Researcher: Which surface of the bacterial glycine cleavage system H protein does this 74-residue minibinder cover?

The target sequence is: MNVPEGIKYTKEHEWCRKEEDGTVTIGITDHAQDALGDVVYVELPQVGEEYESGSELAEVESTKATAPVYSPVTGKVVAVNDQVESTPELVNRSPYDEGWLVRMEMSVPSQYSKLLTAESYRKHLEEEEEG

The starting binder is: HHLSPLGRRERDARIAELERQKEGFRVLVVSAAQEEEALGVTDPEMKAMFDETIAFGYRQAKIVKEEITRLRAL

A model of the two together, with the target as the first chain:
Amino acid sequence: MNVPEGIKYTKEHEWCRKEEDGTVTIGITDHAQDALGDVVYVELPQVGEEYESGSELAEVESTKATAPVYSPVTGKVVAVNDQVESTPELVNRSPYDEGWLVRMEMSVPSQYSKLLTAESYRKHLEEEEEG
Amino acid sequence: HHLSPLGRRERDARIAELERQKEGFRVLVVSAAQEEEALGVTDPEMKAMFDETIAFGYRQAKIVKEEITRLRAL
Repeated sequence: MNVPEGIKYTKEHEWCRKEEDGTVTIGITDHAQDALGDVVYVELPQVGEEYESGSELAEVESTKATAPVYSPVTGKVVAVNDQVESTPELVNRSPYDEGWLVRMEMSVPSQYSKLLTAESYRKHLEEEEEG
Repeated sequence: HHLSPLGRRERDARIAELERQKEGFRVLVVSAAQEEEALGVTDPEMKAMFDETIAFGYRQAKIVKEEITRLRAL
């Protein structure tokens, strides 16, 4: 499974990348898209909506399952990826690039530093496989 | 955004109706995708029919979602 360095992760298989302007971009990991299978529907929030860390931000649905996407941070939605609404397979093909879901402005920036590093997330994946 | 109690009831009832419509379009998209997979569709005309049904569902779900968001902001 691909786990890029230099971005952050959650135990719920979201990734979170801080951008140069201080916003964060959010999506699901390569592990999550592989476990879901072929993604056919994505429910995204509206720009301007506010979310608390850990609350449901979006939903991703495959032919097999529905998975909630939990916000890794508390903040306000500033952009959503319109392309994944009409081309959900981008989530499978390019989870860390074209398949991004939501961008947020953080209201509690310290939450970002507490997210998992790539190393910690890989360890989490190993633990899930063993359990 | 201080609707009267009656205005809030009417808005909330409209939102509930739109949520049901949105669920219908989601089901349309997912069931069409599941059926296409189960049939193993390779015929170009059949594939185009499934793709158009799915694309229609995406467009309608987006329209309904946008209206729900507008009403919630009232």

Modeller: It covers strands bearing the target's Val40, Tyr41, Glu43 and Glu61, with loop residues Gln46 and Thr63 and a helical stretch around Glu85 and Pro88. Two binder helices lie across this patch. All structures and binding effects here are computed, with no experimental measurement behind them.

Researcher: How does the E66D mutant bind compared with its parent, meaning the best design so far?

Modeller: It is predicted to bind more tightly, and becomes the parent. Neither glutamate nor the shorter aspartate at this helix 2 position holds a steady target contact. Elsewhere, binder Arg72 gains a salt bridge to target Glu49, while binder Tyr58, Lys65 and Thr69 lose contacts with target Tyr41, Leu44 and Gln46, respectively. That mixed exchange does not clearly explain the gain.

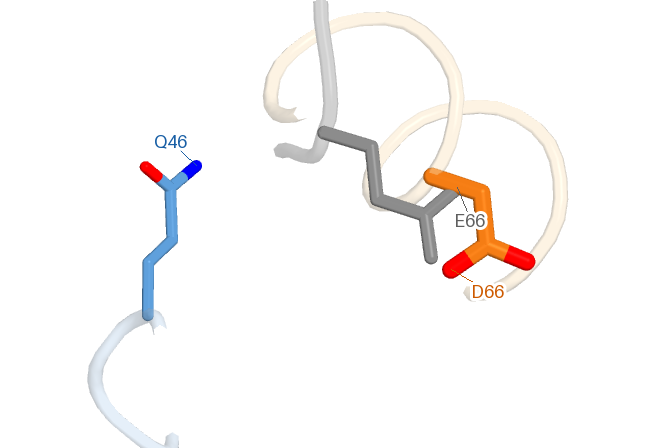
E66D is shown near target Gln46, with the old side chain gray, the new one orange and the target residue blue. Each close-up shows one of several predicted models, with close polar atoms joined by dashes; the description keeps to bonds found in a majority of the models.

Researcher: Where should E37T rank against the parent?

Modeller: Below it in predicted binding, so Glu37 stays. This helix 1 glutamate hydrogen bonds to target Thr63, whereas threonine only grazes that loop residue. Threonine can form hydrogen bonds too, but is probably too short to make this one.

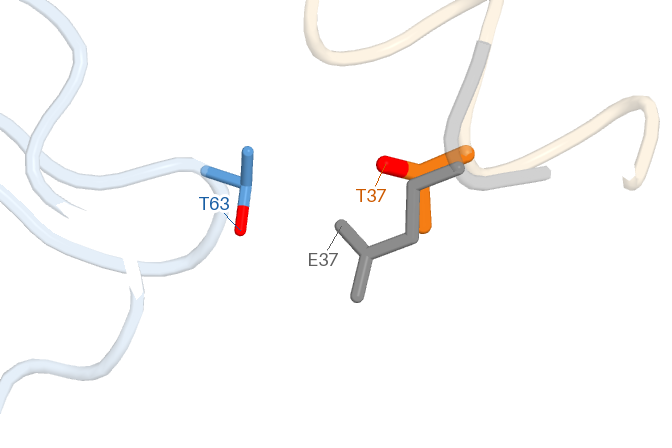
E37T is shown beside target Thr63.

Researcher: Does Y58F cost any binding?

Modeller: Yes, a large loss is predicted. On helix 2, Tyr58 hydrogen bonds to the backbone of target Val40 and rests against target Ser86 and Pro88. The mutant cannot be placed reliably on the target. Since phenylalanine lacks only the hydroxyl, that backbone bond looks like an important anchor.

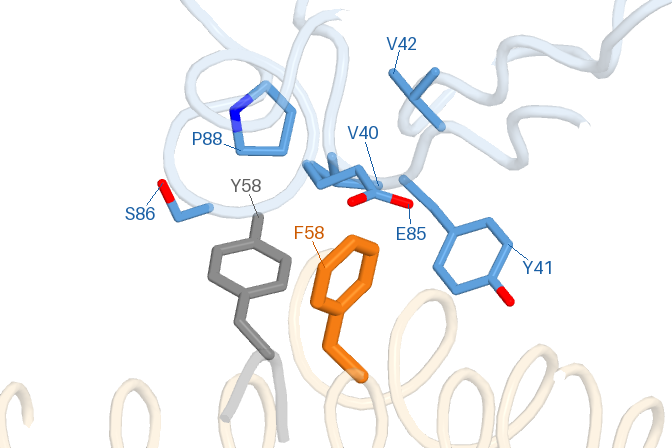
Y58F is shown among target Val40, Tyr41, Ser86 and Pro88.

Researcher: Is R72H positive, negative or null for affinity?

Modeller: Most likely null, by the predictions, and the parent keeps Arg72. Its salt bridge from helix 2 to target Glu49 gives way to histidine packing against target Gln46. Either the bridge contributes little or the new contact makes up for it.

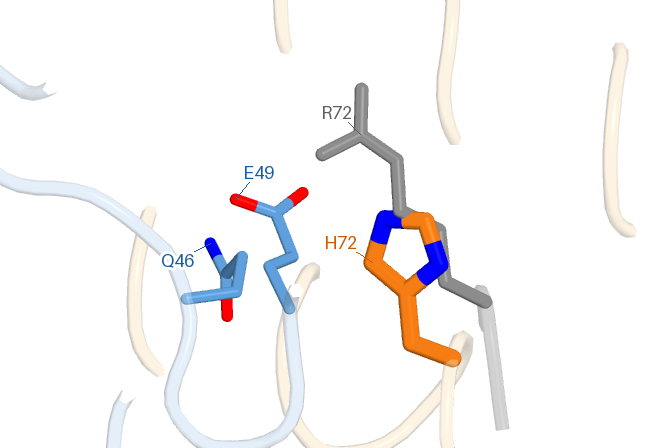
R72H is shown with target Gln46 and Glu49.

Researcher: Describe how R26N binds compared with the parent.

Modeller: It is predicted to bind far more weakly. Arg26 on helix 1 does two jobs, lying against target Tyr41 and pairing with the charge of target Glu61. Asparagine is short and neutral, so it plausibly does neither well, though the mutant has no dependable bound structure to inspect.

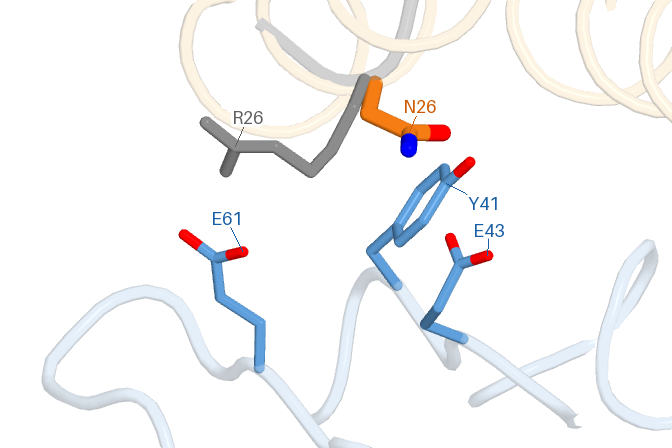
R26N is overlaid on the parent's pose, near target Tyr41, Glu43 and Glu61.

Researcher: How should R26P be ranked?

Modeller: Far below the parent in computed binding, with no trustworthy placement on the target. Proline removes the side chain that meets target Tyr41 and Glu61. It also lacks the backbone hydrogen that a helix uses, so it may distort helix 1, although asparagine shows that a large loss here needs no proline.

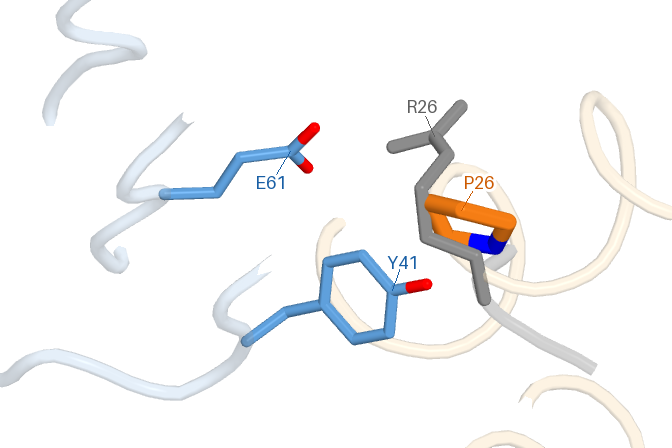
R26P is shown with target Tyr41 and Glu61.

Researcher: Do V29W and Y58W together cost us anything?

Modeller: Yes, much of the predicted binding is lost. In the parent, Val29 sits against target Tyr41, and Tyr58 bonds to the backbone of target Val40. The double mutant's position is uncertain. Two bulky tryptophans could crowd the interface, and the tyrosine hydroxyl is gone, but neither mutation can be blamed individually.

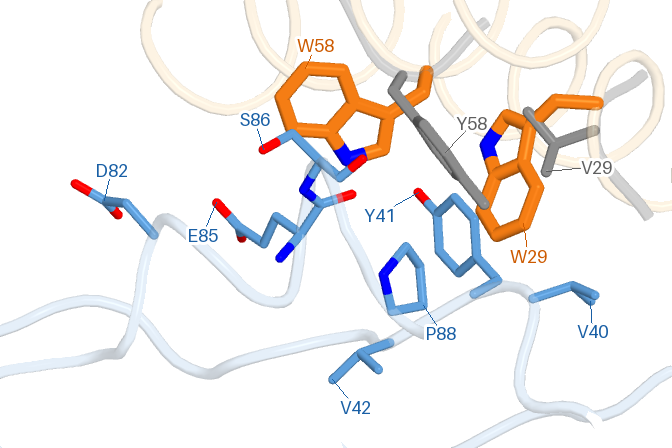
V29W and Y58W are overlaid on the parent's pose, near target Val40, Tyr41, Ser86 and Pro88.

Researcher: How would you rate R26I for affinity?

Modeller: Negative in the predictions, though less so than asparagine or proline. Isoleucine still touches target Tyr41 and Glu61 but cannot form the salt bridge. Other contacts rearrange: binder Val29 moves from target Tyr41 to Val40, binder Val30 and Ala33 lose their packing, and binder Tyr58 gains contacts with target Tyr41 and the Glu85 backbone. Nonpolar bulk seems to replace only part of what arginine provides, and Arg26 stays.

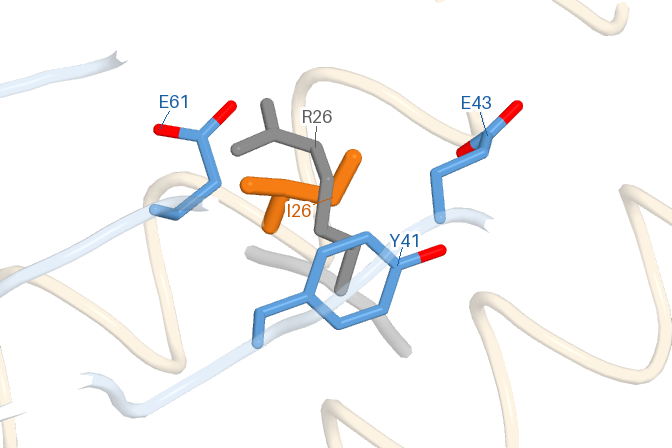
R26I is shown with target Tyr41, Glu43 and Glu61.

Researcher: How does A33M bind relative to the parent?

Modeller: Much more weakly, as modelled. Ala33 on helix 1 sets its methyl group against target Val40, and with methionine no convincing complex emerges. The helix probably approaches the target too closely here to accommodate a long side chain.

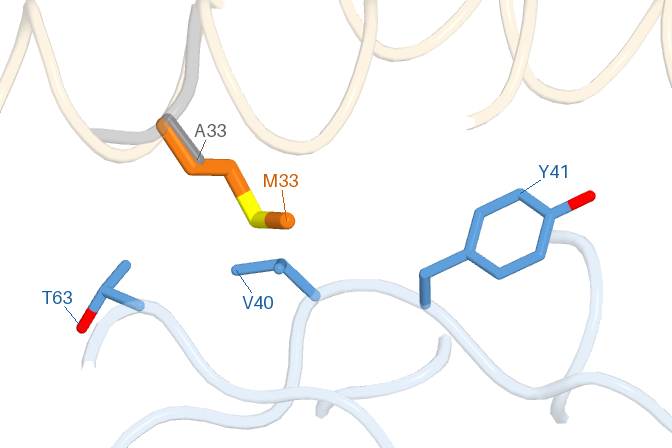
A33M is overlaid on the parent's pose, near target Val40, Tyr41 and Thr63.

Researcher: Where does Y58R rank?

Modeller: Above the parent in predicted binding, so it is carried forward with E66D. Arginine keeps the hydrogen bond to the backbone of target Val40 and the contact with target Pro88, while giving up Ser86. Binder Ala61 now meets target Tyr41, and binder Lys65 regains its bond to the target's Leu44 backbone, though binder Arg72 loses its salt bridge. Taken with Y58F, this suggests that a far-reaching hydrogen bond donor matters more than an aromatic ring. Positive charge may also suit this acidic surface.

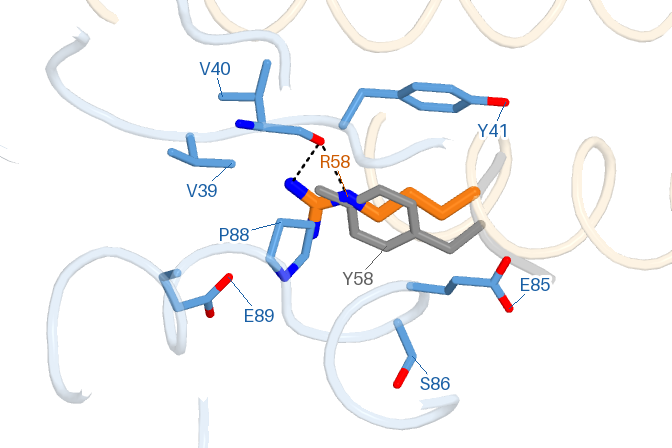
Y58R is shown among target Val40, Tyr41, Glu85, Ser86 and Pro88.

Researcher: Is there a binding cost to E23D with T69Y?

Modeller: No, the pair is predicted to gain binding, and both mutations join the parent. Position 23 on helix 1 has no lasting target contact before or after. On helix 2, Thr69 touches and hydrogen bonds to target Gln46 in the outgoing parent, and tyrosine keeps only the packing. Its ring may offer a broader surface, but the contacts do not establish which mutation helps.

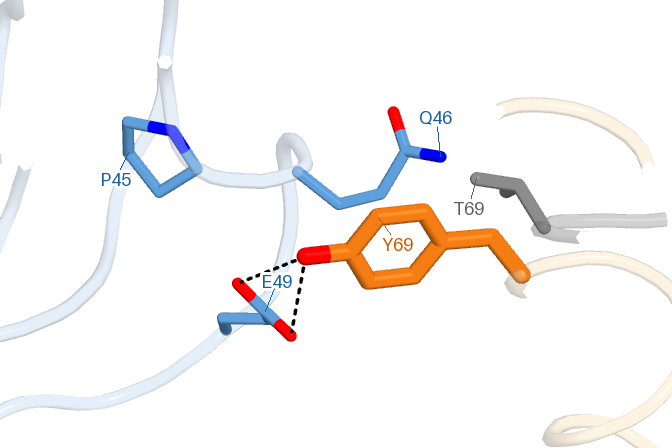
T69Y is shown with target Pro45, Gln46 and Glu49.

Researcher: Rate L6I as positive, negative or null.

Modeller: Null for predicted affinity, so Leu6 stays. This exchanges similar nonpolar side chains early in helix 1, where neither engages the target.

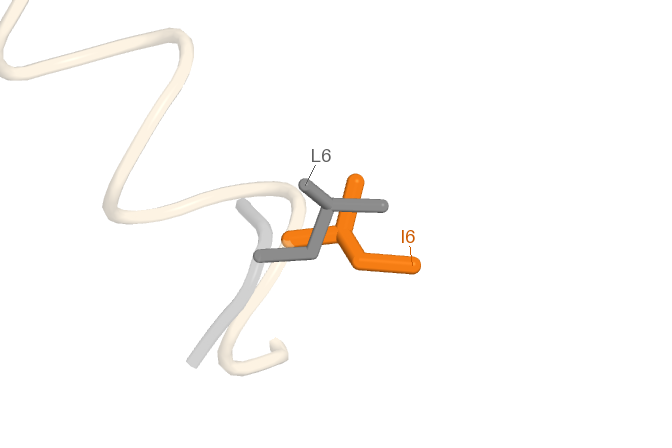
L6I is shown with the parent laid onto the mutant's pose and no target residue close enough to draw.

Researcher: How does L6I combined with R72K bind?

Modeller: It is expected to bind about as the parent does, and is not adopted. Binder position 6 remains out of contact. Arg72 only brushes target Glu49 in this parent, and lysine makes no steady contact, so there seems to be little to lose.

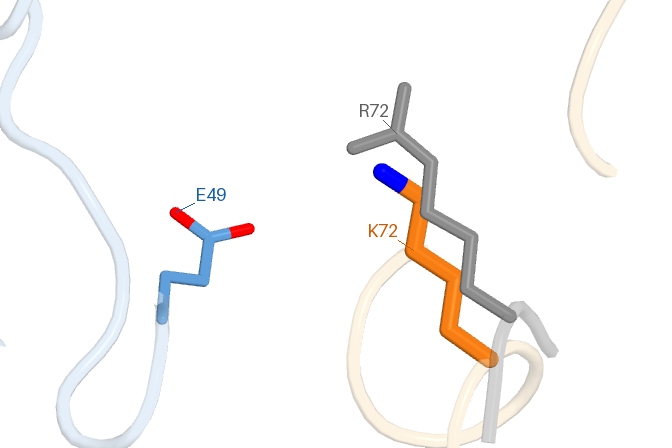
R72K is shown near target Glu49.

Researcher: How should S31E rank against the parent?

Modeller: Level with it in computed binding, and Ser31 is retained. Although its helix 1 neighbour Val30 belongs to the interface, neither serine nor glutamate here holds on to the target. The added negative charge is probably too distant to matter.

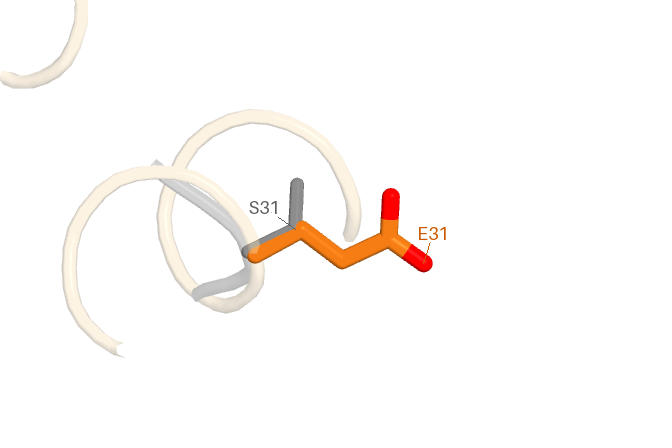
S31E is shown with no target residue close enough to draw.

Researcher: Does Q34V cost anything?

Modeller: Yes, predicted binding falls. Gln34 on helix 1 both lies against target Thr63 and hydrogen bonds to its backbone. Valine preserves the packing but has no polar side-chain group, so the missing bond is the likely cause.

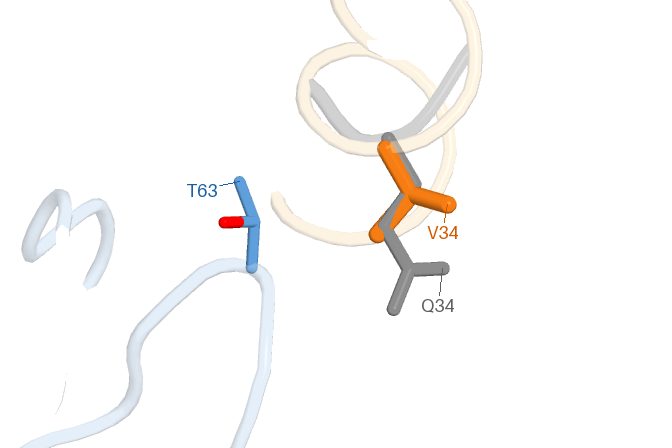
Q34V is shown beside target Thr63.

Researcher: How do you rate R26K with A33I?

Modeller: Strongly negative for predicted affinity, with no reliable bound arrangement. Lysine keeps the charge of Arg26 but may not reproduce its fit against target Tyr41 and Glu61. Isoleucine adds branched bulk where Ala33 meets target Val40. Crowding would agree with A33M, but neither mutation appears alone, so lysine's own effect is unknown.

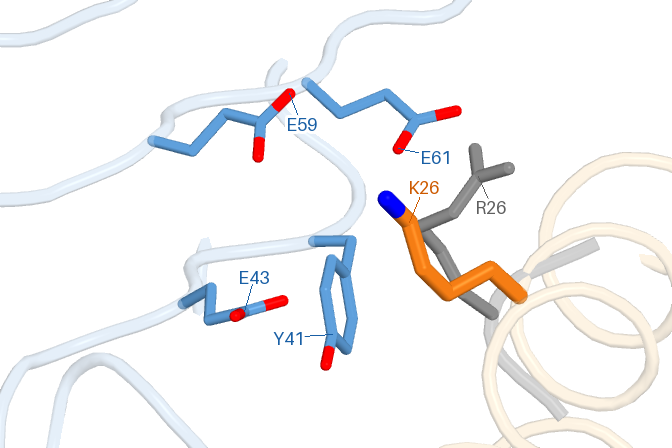
R26K is shown with target Tyr41, Glu43, Glu59 and Glu61.

Researcher: Describe the binding of the mutant with A33M and R58M.

Modeller: It is predicted to be far weaker than the parent's, and the binder's placement is unresolved. Methionine at 58 cannot donate arginine's hydrogen bond to the backbone of target Val40, and methionine at 33 may crowd that same residue. A33M alone is already very damaging in an earlier parent, so this says little about R58M itself.

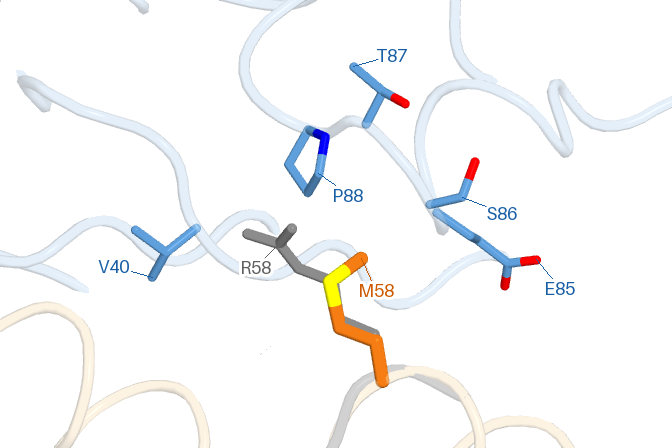
R58M is overlaid on the parent's pose, near target Val40, Glu85, Ser86 and Pro88.

Researcher: Where would Y69A rank?

Modeller: About level in modelled binding, and the parent keeps Tyr69. Alanine still touches target Gln46, and binder Lys22 picks up packing against target Glu43. The ring therefore looks dispensable, which cautions against crediting it for the gain from E23D with T69Y.

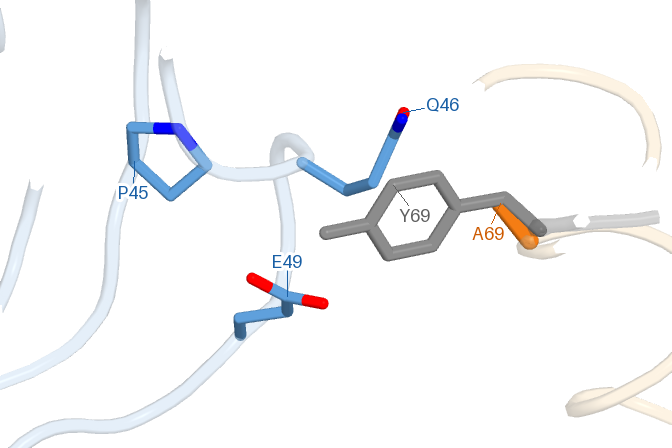
Y69A is shown with target Pro45, Gln46 and Glu49.

Researcher: Do R26I and K65P together cost binding?

Modeller: Yes, the predicted loss is large. Ile26 again touches target Tyr41 and Glu61 without a salt bridge. Lys65 on helix 2 pairs with target Glu43 and Glu85 and bonds to the target's Leu44 backbone, and proline keeps none of this. Binder Val29 and Val30 also lose contact with target Tyr41 and Glu61, respectively. The drop exceeds that of R26I alone in an earlier parent, suggesting that K65P adds harm through lost contacts or a disturbed helix.

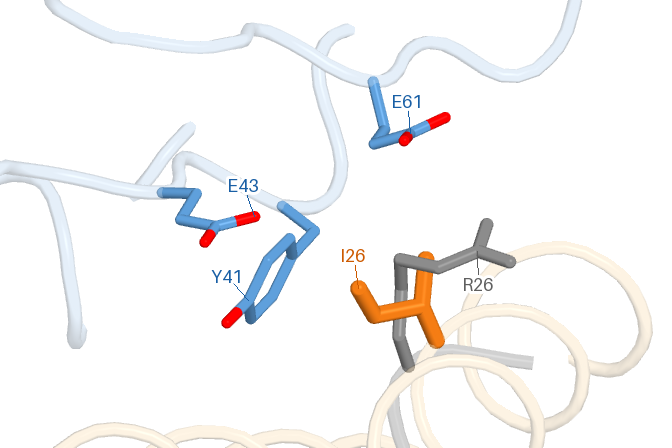
R26I is shown near target Tyr41, Glu43 and Glu61.

Researcher: Which design is best overall?

Modeller: The one carrying E23D, Y58R, E66D and T69Y. It is predicted to bind far better than the starting binder, and its interface is modelled with confidence.

Its sequence is: HHLSPLGRRERDARIAELERQKDGFRVLVVSAAQEEEALGVTDPEMKAMFDETIAFGRRQAKIVKDEIYRLRAL

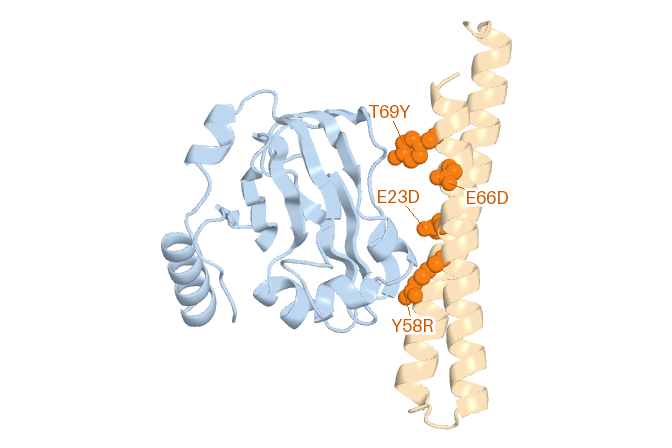
The whole final complex is shown with the target pale blue, the binder pale orange and the side chains that differ from the start as orange spheres.

Researcher: What does this target want from a binder?

Modeller: The predictions favor compact nonpolar side chains over the target's Val40 and Tyr41, supplied by binder Val29, Ala33 and Ala61. Around them they favor long, positive side chains facing the target's acids: binder Arg26 to Glu61, Lys22 to Glu43, and Lys65 to Glu43 and Glu85. Of those, Arg26 has the firmest support.

They also favor hydrogen bonds with enough reach, from binder Gln34 and Glu37 to target Thr63, and from binder position 58 to the backbone of target Val40, where arginine does better than tyrosine. Binder positions 6, 31, 69 and 72 tolerate the substitutions tried. The changes to avoid are added bulk at 33, loss of the donor at 58, shorter side chains at 26, 34 or 37, and probably proline within either helix.